# How a nanobody grips an acyl carrier protein: reading the interface one mutation at a time

## The starting design and how it sits

The target is the acyl carrier protein ACP from *Teredinibacter turnerae*, a member of a family that carries growing acyl chains on a flexible arm. The binder is a nanobody, numbered sequentially along its chain.

Target sequence: MSMHDQLAALIESLLDIDMEELTADSHFKDLPGWDSVNAMRLIAHIETEFAIKLPIKEYLKAETLADVQTLIARAA

Starting nanobody: QVQLVESGGGLVQVGGSLRLSCVVSGSVGTIYSLGWYRQAPGKRREMVADIAANGNEFYAGSVKGRFTISRDNAKKTSYLQMNNVKPEDTGVYYCRLDGPKKYWGQGTQVTVSS

Co-folded model of the target and the binder:
Amino acid sequence: MSMHDQLAALIESLLDIDMEELTADSHFKDLPGWDSVNAMRLIAHIETEFAIKLPIKEYLKAETLADVQTLIARAA
Amino acid sequence: QVQLVESGGGLVQVGGSLRLSCVVSGSVGTIYSLGWYRQAPGKRREMVADIAANGNEFYAGSVKGRFTISRDNAKKTSYLQMNNVKPEDTGVYYCRLDGPKKYWGQGTQVTVSS
Repeated sequence: MSMHDQLAALIESLLDIDMEELTADSHFKDLPGWDSVNAMRLIAHIETEFAIKLPIKEYLKAETLADVQTLIARAA
Repeated sequence: QVQLVESGGGLVQVGGSLRLSCVVSGSVGTIYSLGWYRQAPGKRREMVADIAANGNEFYAGSVKGRFTISRDNAKKTSYLQMNNVKPEDTGVYYCRLDGPKKYWGQGTQVTVSS
């Protein structure tokens, strides 16, 4: 499973959404249910599922899935 | 094989309290999180509370300060303590387990009456 597929599946699960297409260019602010609570849930779950630590300040600046994927790749 | 069984739902008066339990049975792998979601008629199912594997707790803004999630890993059980309930808390409450796979319970109805 690719990093994108793993991240997309995690986001779909956390927000309980049925996404037809979630791409690297997708913006978090456009996702149903996205808010500050879910942003903090996502980083906690990423760190667990990918077994990494992400820089919180850079994570909070991320606007797209690609931005988060870049951070995950740097932390791996 | 993996089953999530919710219990503790029912009718509760406005301002009252209710405690929900979710027992996980079967062979699960690593548990990444345990959570509670709810669905009111005609609305999306929404997160109510979530405990991530690192122990961090998350709450929807509408329930923060009133609801408390907890878990007992030895018993594979999640609890949702609902205090000072409001009419908008009415709905079907589902527990969810996240691991290598994701599992939902069947749901338990909570109805808040005035």

Nothing described here has been made or tested in a laboratory; structures and binding effects alike are computed.

In the starting model, the nanobody lies across the target's helices and the loops beside them. In CDR1, Y32 rests against target T48 and E49. In CDR2, D50 forms a salt bridge with target R41 and a hydrogen bond to H45, while F58 sits over M40, R41 and A44. CDR3 works around target S13, through R96, D98 and K102. The framework takes part too: Y37 hydrogen-bonds to R41 and to the backbone of L14, R44 to the backbone of L15, and R45 pairs with D16. M47 lies against R41, and W104 against D16.

## CDR2 around target R41

Trial 1 combines F to Y at position 58 with Y to F at position 59. F58 covers M40, R41 and A44 on the target; Y59 only grazes V37. Note on this pair: predicted binding goes down, and the current lead stays. The model finds no trustworthy placement for the variant, so contacts cannot explain the result. One possibility is that the added hydroxyl suits the greasy site at 58 poorly.

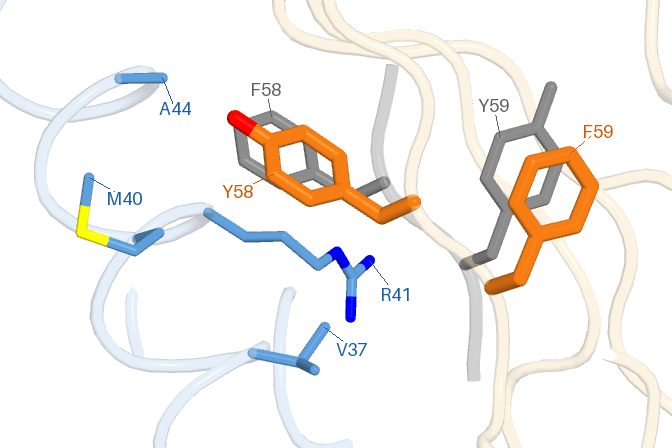
Close-up of F to Y at position 58 and Y to F at position 59, with the old side chains gray, the new ones orange, and target residues V37, M40, R41 and A44 blue. Throughout, dashed lines are the polar contacts of just the one model drawn; a bond that most other predictions lack is treated as absent in the text.

Trial 2 pairs S to T at position 33 with F to W at position 58. S33 makes slight contact with target H45, and F58 has the same three neighbors as before. The pair probably impairs binding, by the model's estimate, so the lead is unchanged. Again the pose is too uncertain to read. Tryptophan may simply be too bulky for the space phenylalanine fills.

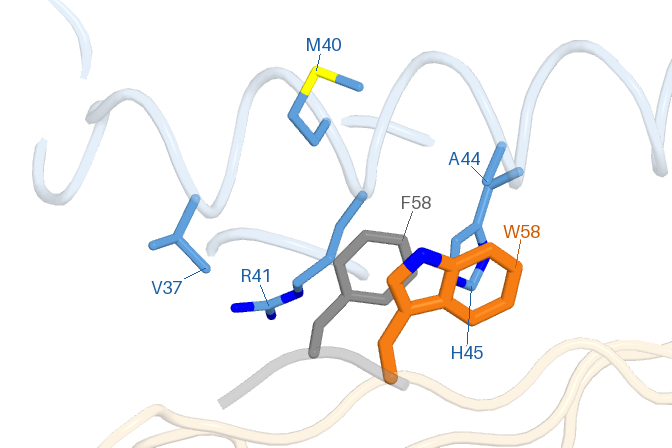
Close-up of F to W at position 58, with target residues V37, M40, R41, A44 and H45.

Trial 3 brings in D to T at position 50 and A to N at position 52. D50 holds R41 by charge and H45 by a hydrogen bond; A52 skims A44 and H45. It would seem that this double mutation leaves predicted affinity for the target lower, and it is not carried forward. No reliable pose emerges, but threonine has no charge to offer R41, which is a plausible cost.

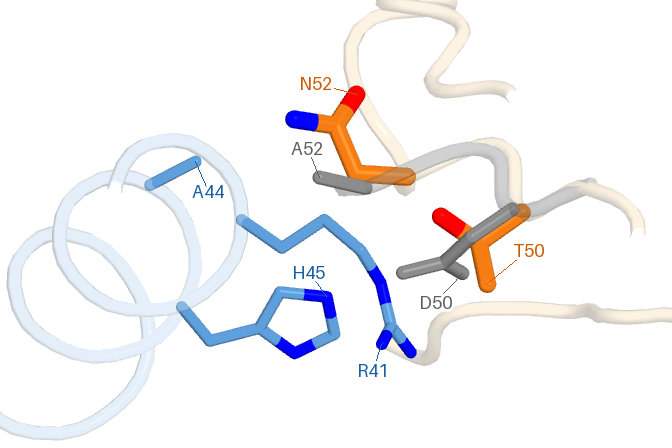
Close-up of D to T at position 50 and A to N at position 52, laid onto the earlier design's pose, with target residues R41, A44 and H45.

Trial 4 joins S to H at position 33 with F to D at position 58. The residues replaced are the one lightly touching H45 and the ring over M40, R41 and A44. The pair is likely a setback in the predictions, and the lead stands. The variant's placement is unclear. Aspartate could in principle attract R41, but it is small and charged where a nonpolar ring had been, which may matter more.

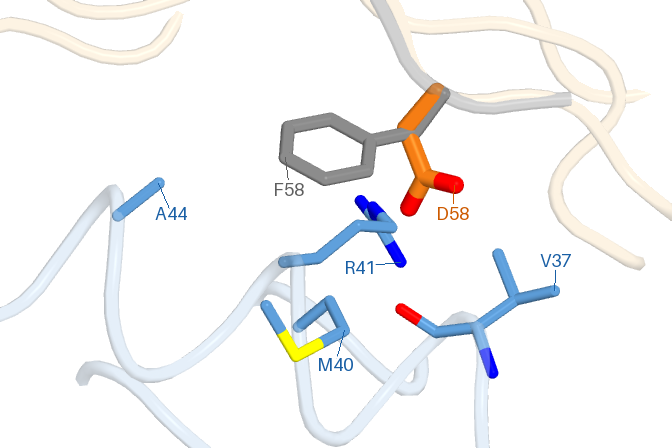
Close-up of F to D at position 58, laid onto the earlier design's pose, with target residues V37, M40, R41 and A44.

Trial 5 puts D to T at position 50 together with F to I at position 58. This changes both the salt-bridge partner of R41 and the ring lying beside it. Scoring the pair suggests poorer binding to the target, and the lead is kept. There is no dependable pose to show what replaces the old contacts. Isoleucine is greasy but not aromatic, and threonine is uncharged, so either loss could contribute.

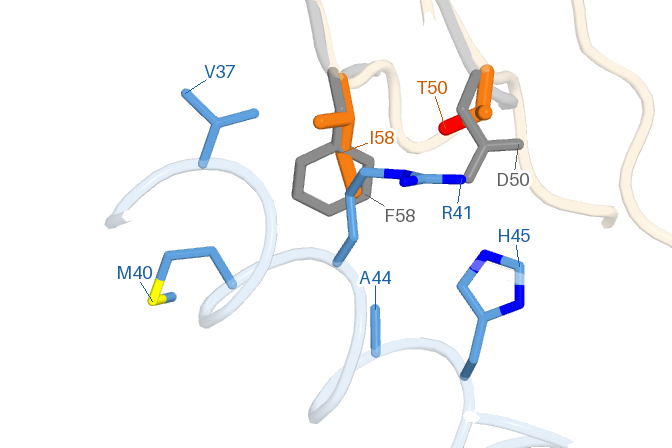
Close-up of F to I at position 58 and D to T at position 50, laid onto the earlier design's pose, with target residues V37, M40, R41, A44 and H45.

Trial 6 reaches into CDR3 as well, with D to Y at position 50 and D to Q at position 98. D50 bridges to R41 and bonds to H45; D98 hydrogen-bonds to target S13. Annotation for the pair: predicted to reduce affinity, so the lead does not change. The modelled placement is again unreliable. Tyrosine, like threonine before it, cannot supply the negative charge facing R41, though the share owed to position 98 is unknown.

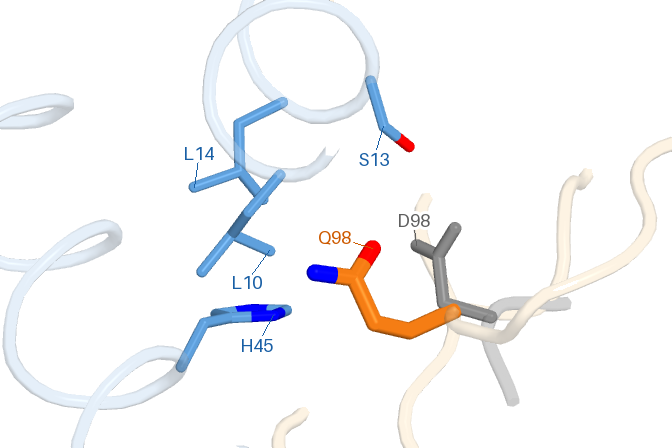
Close-up of D to Q at position 98, laid onto the earlier design's pose, with target residues L10, S13, L14 and H45.

## CDR2 beside target A44 and H45

Trial 7 is a single mutation, A to V at position 52. The alanine comes close to target A44 and H45 without covering much of either. Note on this mutation: predicted binding goes up, by a large margin, and the V52 design becomes the current lead. The valine now lies snugly against A44 and H45. Its larger nonpolar side chain probably fills space that alanine left open.

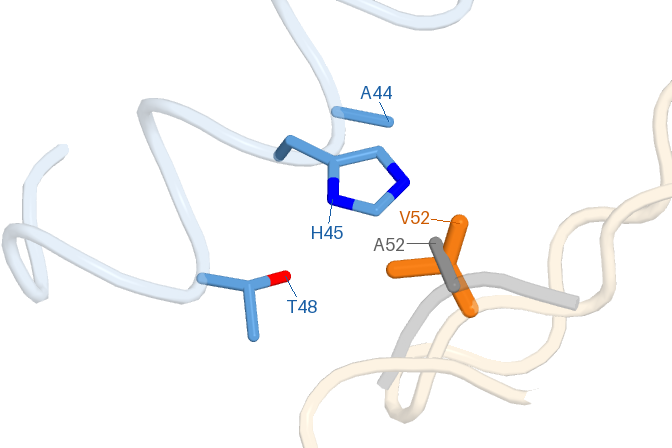
Close-up of A to V at position 52, with target residues A44, H45 and T48.

Trial 8 keeps V52 and changes N to V at position 56, where the asparagine has only marginal contact with target A44. The mutation probably makes no difference to binding, as modelled, and the lead is retained. V56 has no lasting contact with the target. With so little at stake at this position, a nonpolar side chain seems to have nothing to gain.

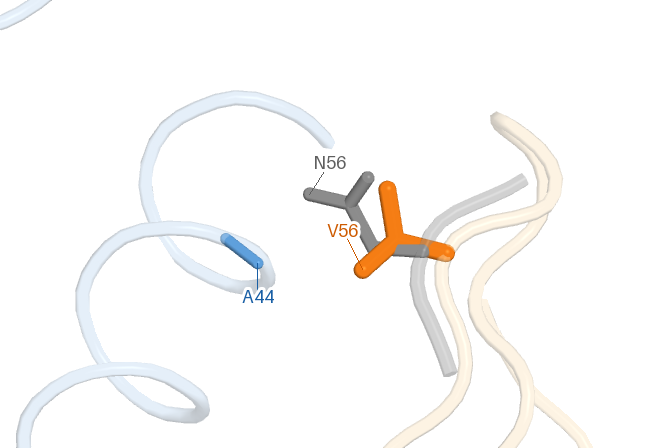
Close-up of N to V at position 56, with target residue A44.

Trial 9 tests F to Y at position 58 alone. The phenylalanine still covers M40, R41 and A44. It would seem that the mutation leaves predicted affinity lower, so F58 stays. Y58 touches V37, M40 and R41 but no longer A44. Y32 gains contacts with L10 and H45 and a hydrogen bond to E49, yet hydrogen bonds are lost from Y37 to the backbone of L14, from D50 to H45 and from R96 to S13. The extra hydroxyl is probably a poor fit for this nonpolar spot.

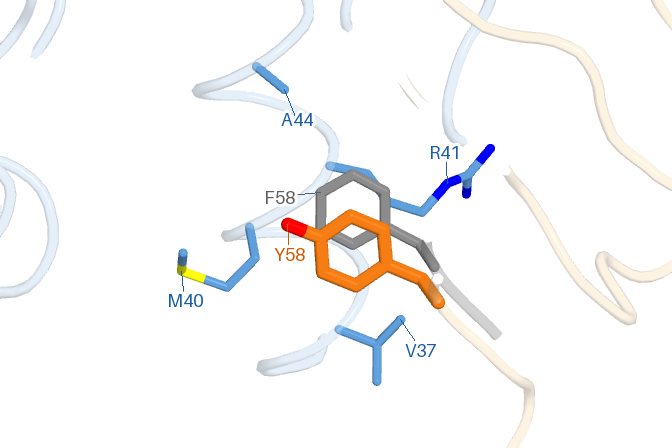
Close-up of F to Y at position 58, with target residues V37, M40, R41 and A44.

## CDR3 over S13, and the outer edge of CDR2

Trial 10 turns to CDR3, with R to W at position 96. The arginine hydrogen-bonds to target S13. The mutation is likely an improvement in predicted binding, a plain one, and W96 joins V52 in the current lead. The tryptophan gives up that bond and lies against L14 and H45. D98 now hydrogen-bonds to H45, though it also sits near the like-charged E49. A broad aromatic surface probably suits L14 and H45 better than arginine did.

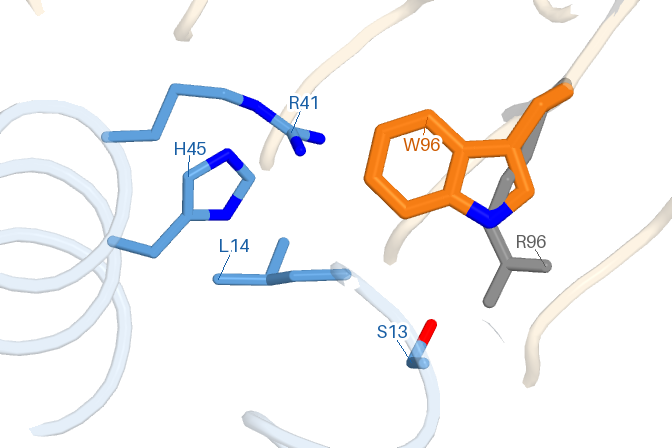
Close-up of R to W at position 96, with target residues S13, L14, R41 and H45.

Trial 11 swaps Y to N at position 59, where the tyrosine makes only glancing contact with target V37. Scoring the mutation suggests unchanged binding to the target, and the lead remains as it was. N59 keeps the same faint contact. Losing a whole ring appears to matter little where the ring was hardly engaged.

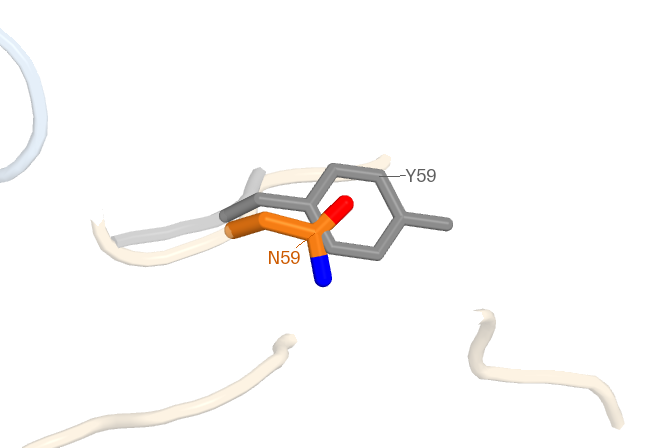
Close-up of Y to N at position 59, with no target residue near enough to be drawn.

Trial 12 stays at position 59 with Y to F, removing just the hydroxyl from the residue near V37. Annotation for the mutation: predicted affinity-neutral, with no change of lead. F59 still does no more than brush V37. The hydroxyl seems to contribute nothing noticeable to the interface.

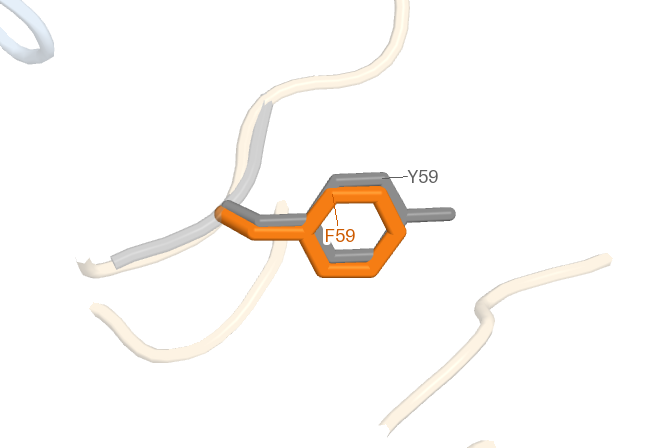
Close-up of Y to F at position 59, with no target residue near enough to be drawn.

## CDR1 and the T48–E49 end

Trial 13 replaces Y with E at position 32, in CDR1, where the tyrosine rests against target T48 and E49. Note on the mutation: predicted binding goes down, and Y32 is kept. E32 has only weak contact with the same two residues. It lacks the ring and brings a negative charge toward E49, which probably repels it.

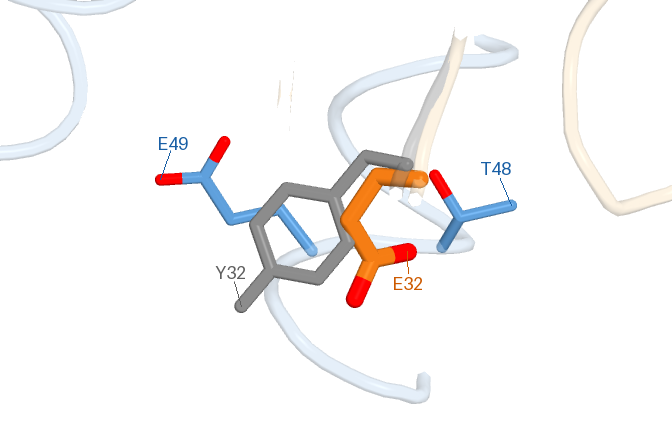
Close-up of Y to E at position 32, with target residues T48 and E49.

Trial 14 makes Y to K at position 32 and F to N at position 58 together. One ring faces T48 and E49, the other M40, R41 and A44. The pair probably impairs binding badly, according to the model, and the lead holds. No credible pose is available. Lysine's charge is opposite to that of E49, but two aromatic side chains disappear at once, and that loss may dominate.

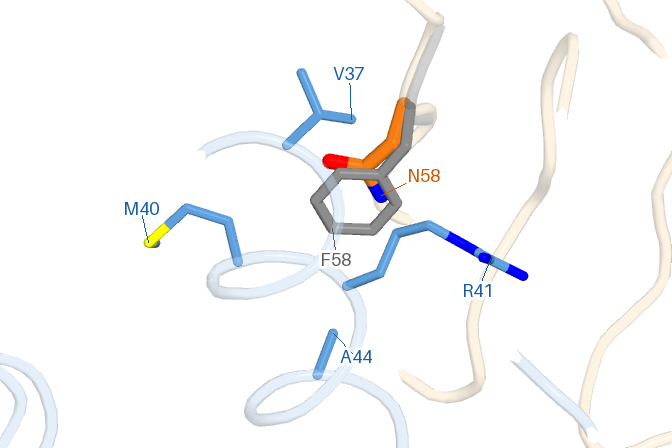
Close-up of F to N at position 58, laid onto the earlier design's pose, with target residues V37, M40, R41 and A44.

## Where CDR2 and CDR3 meet the helix

Trial 15 couples V to A at position 52 with D to F at position 98. In the lead, V52 lies against H45 and T48, and D98 contacts and hydrogen-bonds to H45 while sitting near E49. It would seem that the pair leaves predicted affinity lower, so neither mutation is adopted. A52 has no steady contact. F98 reaches L10 and S13, but Y32 loses T48 and E49. The shrunken side chain at 52 is a likely cost; the effect of F98 cannot be separated.

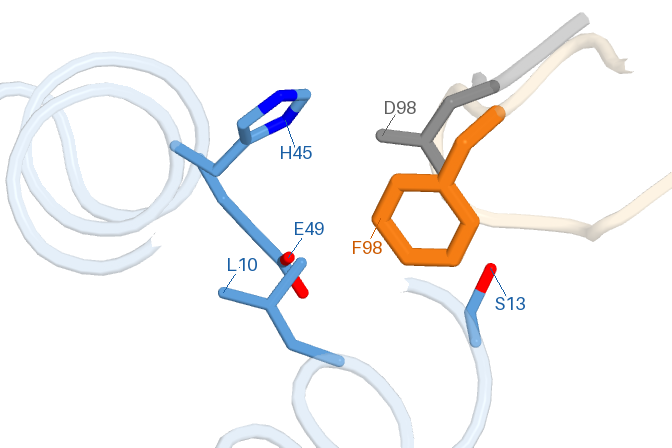
Close-up of D to F at position 98, with target residues L10, S13, H45 and E49.

Trial 16 changes N to K at position 54, on the part of CDR2 that just reaches target A44 and T48. The mutation is likely a wash for predicted binding, and the lead stays put. K54 loosely approaches E47 and T48. Its positive charge could favor E47, but the contact is probably too slight to count.

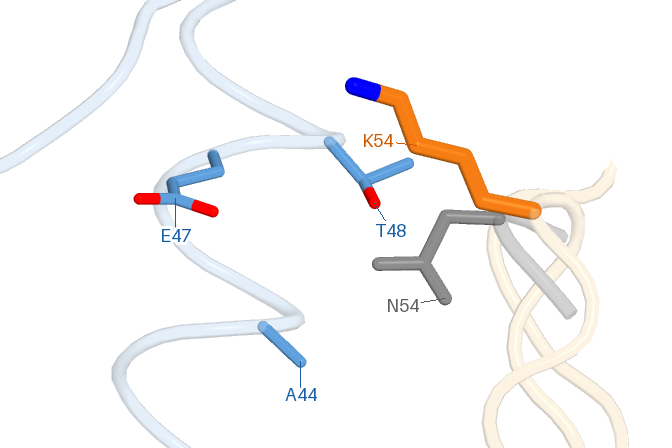
Close-up of N to K at position 54, with target residues A44, E47 and T48.

Trial 17 combines W to R at position 96 with G to S at position 99. W96 covers L14 and H45; G99 has no steady target contact. Scoring the pair suggests much poorer binding to the target, and W96 remains in the lead. R96 recovers hydrogen bonds to S13 and its backbone, and V52 gains A44, but D98 loses its bond to H45 and K102 its contact with S13. S99 touches nothing steadily. Losing the broad aromatic surface is the likelier cause, though the pair does not prove it.

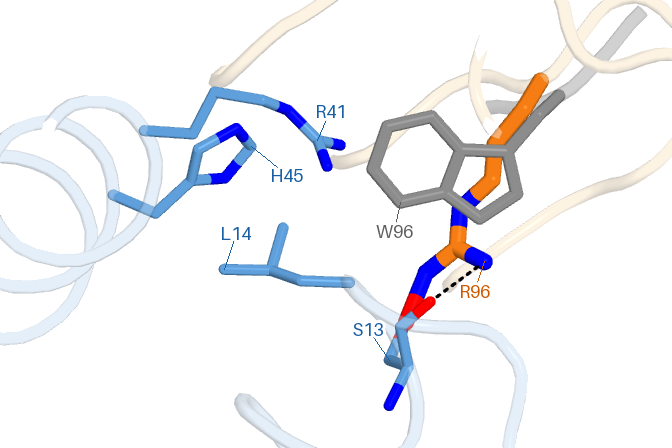
Close-up of W to R at position 96, with target residues S13, L14, R41 and H45.

Trial 18 joins T to S at position 30 with D to Y at position 98. T30 has no steady target contact, whereas D98 bonds to H45 close to the like-charged E49. Annotation for the pair: predicted to enhance affinity, a plain gain, and both mutations enter the current lead. Y98 lies against L10, S13 and E49 and hydrogen-bonds to E49, while W96 also gains S13. S30 remains out of contact. Replacing a negative charge with a ring that has a polar end probably suits this spot, although the two mutations were not separated.

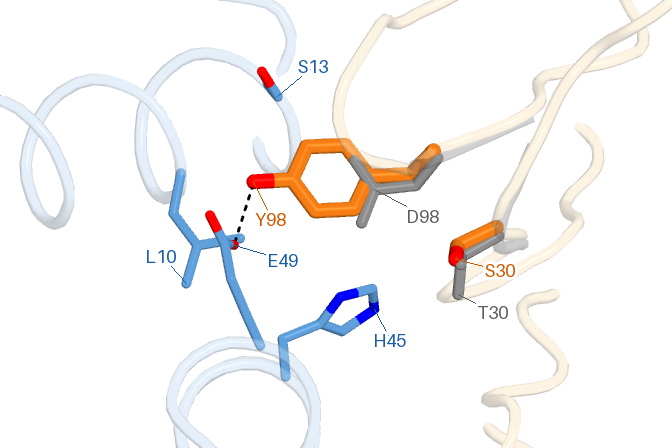
Close-up of D to Y at position 98 and T to S at position 30, with target residues L10, S13, H45 and E49.

Trial 19 returns to position 58 with F to L, again at the site over M40, R41 and A44. Note on the mutation: predicted binding goes down, and F58 is retained. L58 still meets M40 and R41 but loses A44, and V52 loses T48. Leucine is nonpolar, so the missing aromatic ring is the probable reason.

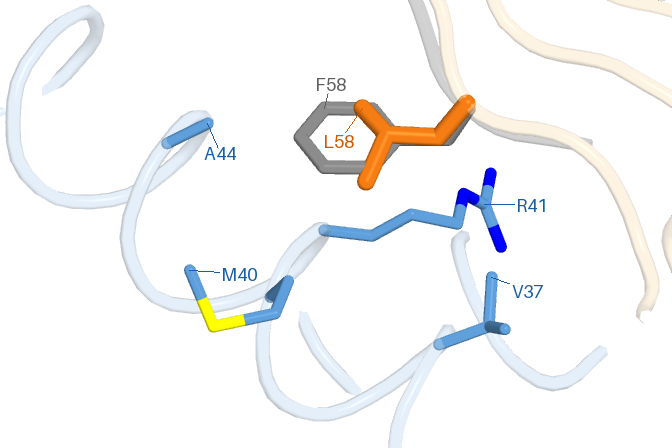
Close-up of F to L at position 58, with target residues V37, M40, R41 and A44.

## The final design and what this target wants

The best design is the lead from trial 18, carrying S30, V52, W96 and Y98. It is predicted to bind far better than the start, and its modelled interface is confident.

Final nanobody: QVQLVESGGGLVQVGGSLRLSCVVSGSVGSIYSLGWYRQAPGKRREMVADIVANGNEFYAGSVKGRFTISRDNAKKTSYLQMNNVKPEDTGVYYCWLYGPKKYWGQGTQVTVSS

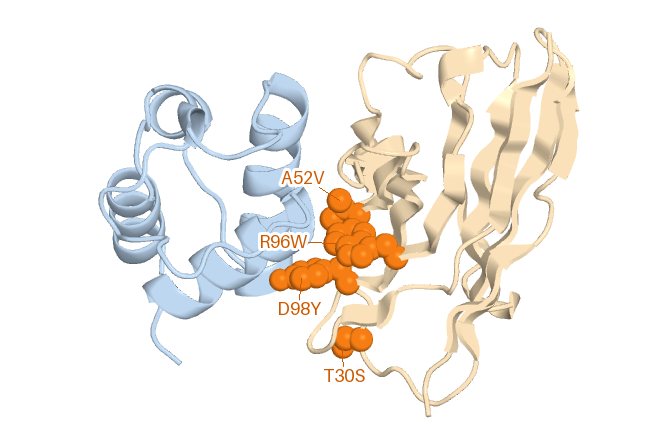
The whole final complex, with the target pale blue, the binder pale orange, and the side chains that differ from the start shown as orange spheres.

The predictions favor a nonpolar, aromatic patch framed by a few well-placed charges. Position 58 wants phenylalanine: tyrosine and leucine each fare worse alone, and tryptophan, isoleucine, aspartate and asparagine all appear in losing pairs. Position 52 favors valine, which fills the space beside H45 better than alanine. Position 96 favors tryptophan over arginine, even at the cost of hydrogen bonds to S13.

At position 98, tyrosine looks best, though every change there came with another mutation. Position 32 favors tyrosine; glutamate, near target E49, is best avoided. An acidic residue at 50 is a sensible partner for target R41, but its replacements were only tried in pairs. In the framework, R45 faces D16 and Y37 bonds to R41; neither was varied, so keeping them is a caution rather than a tested lesson.

Positions 54, 56 and 59 sit at the margin, and the changes tried there hardly matter to predicted binding. Effort is better spent where a side chain can cover L14, A44 and H45, without placing negative charge against E49 or polar groups under F58's footprint.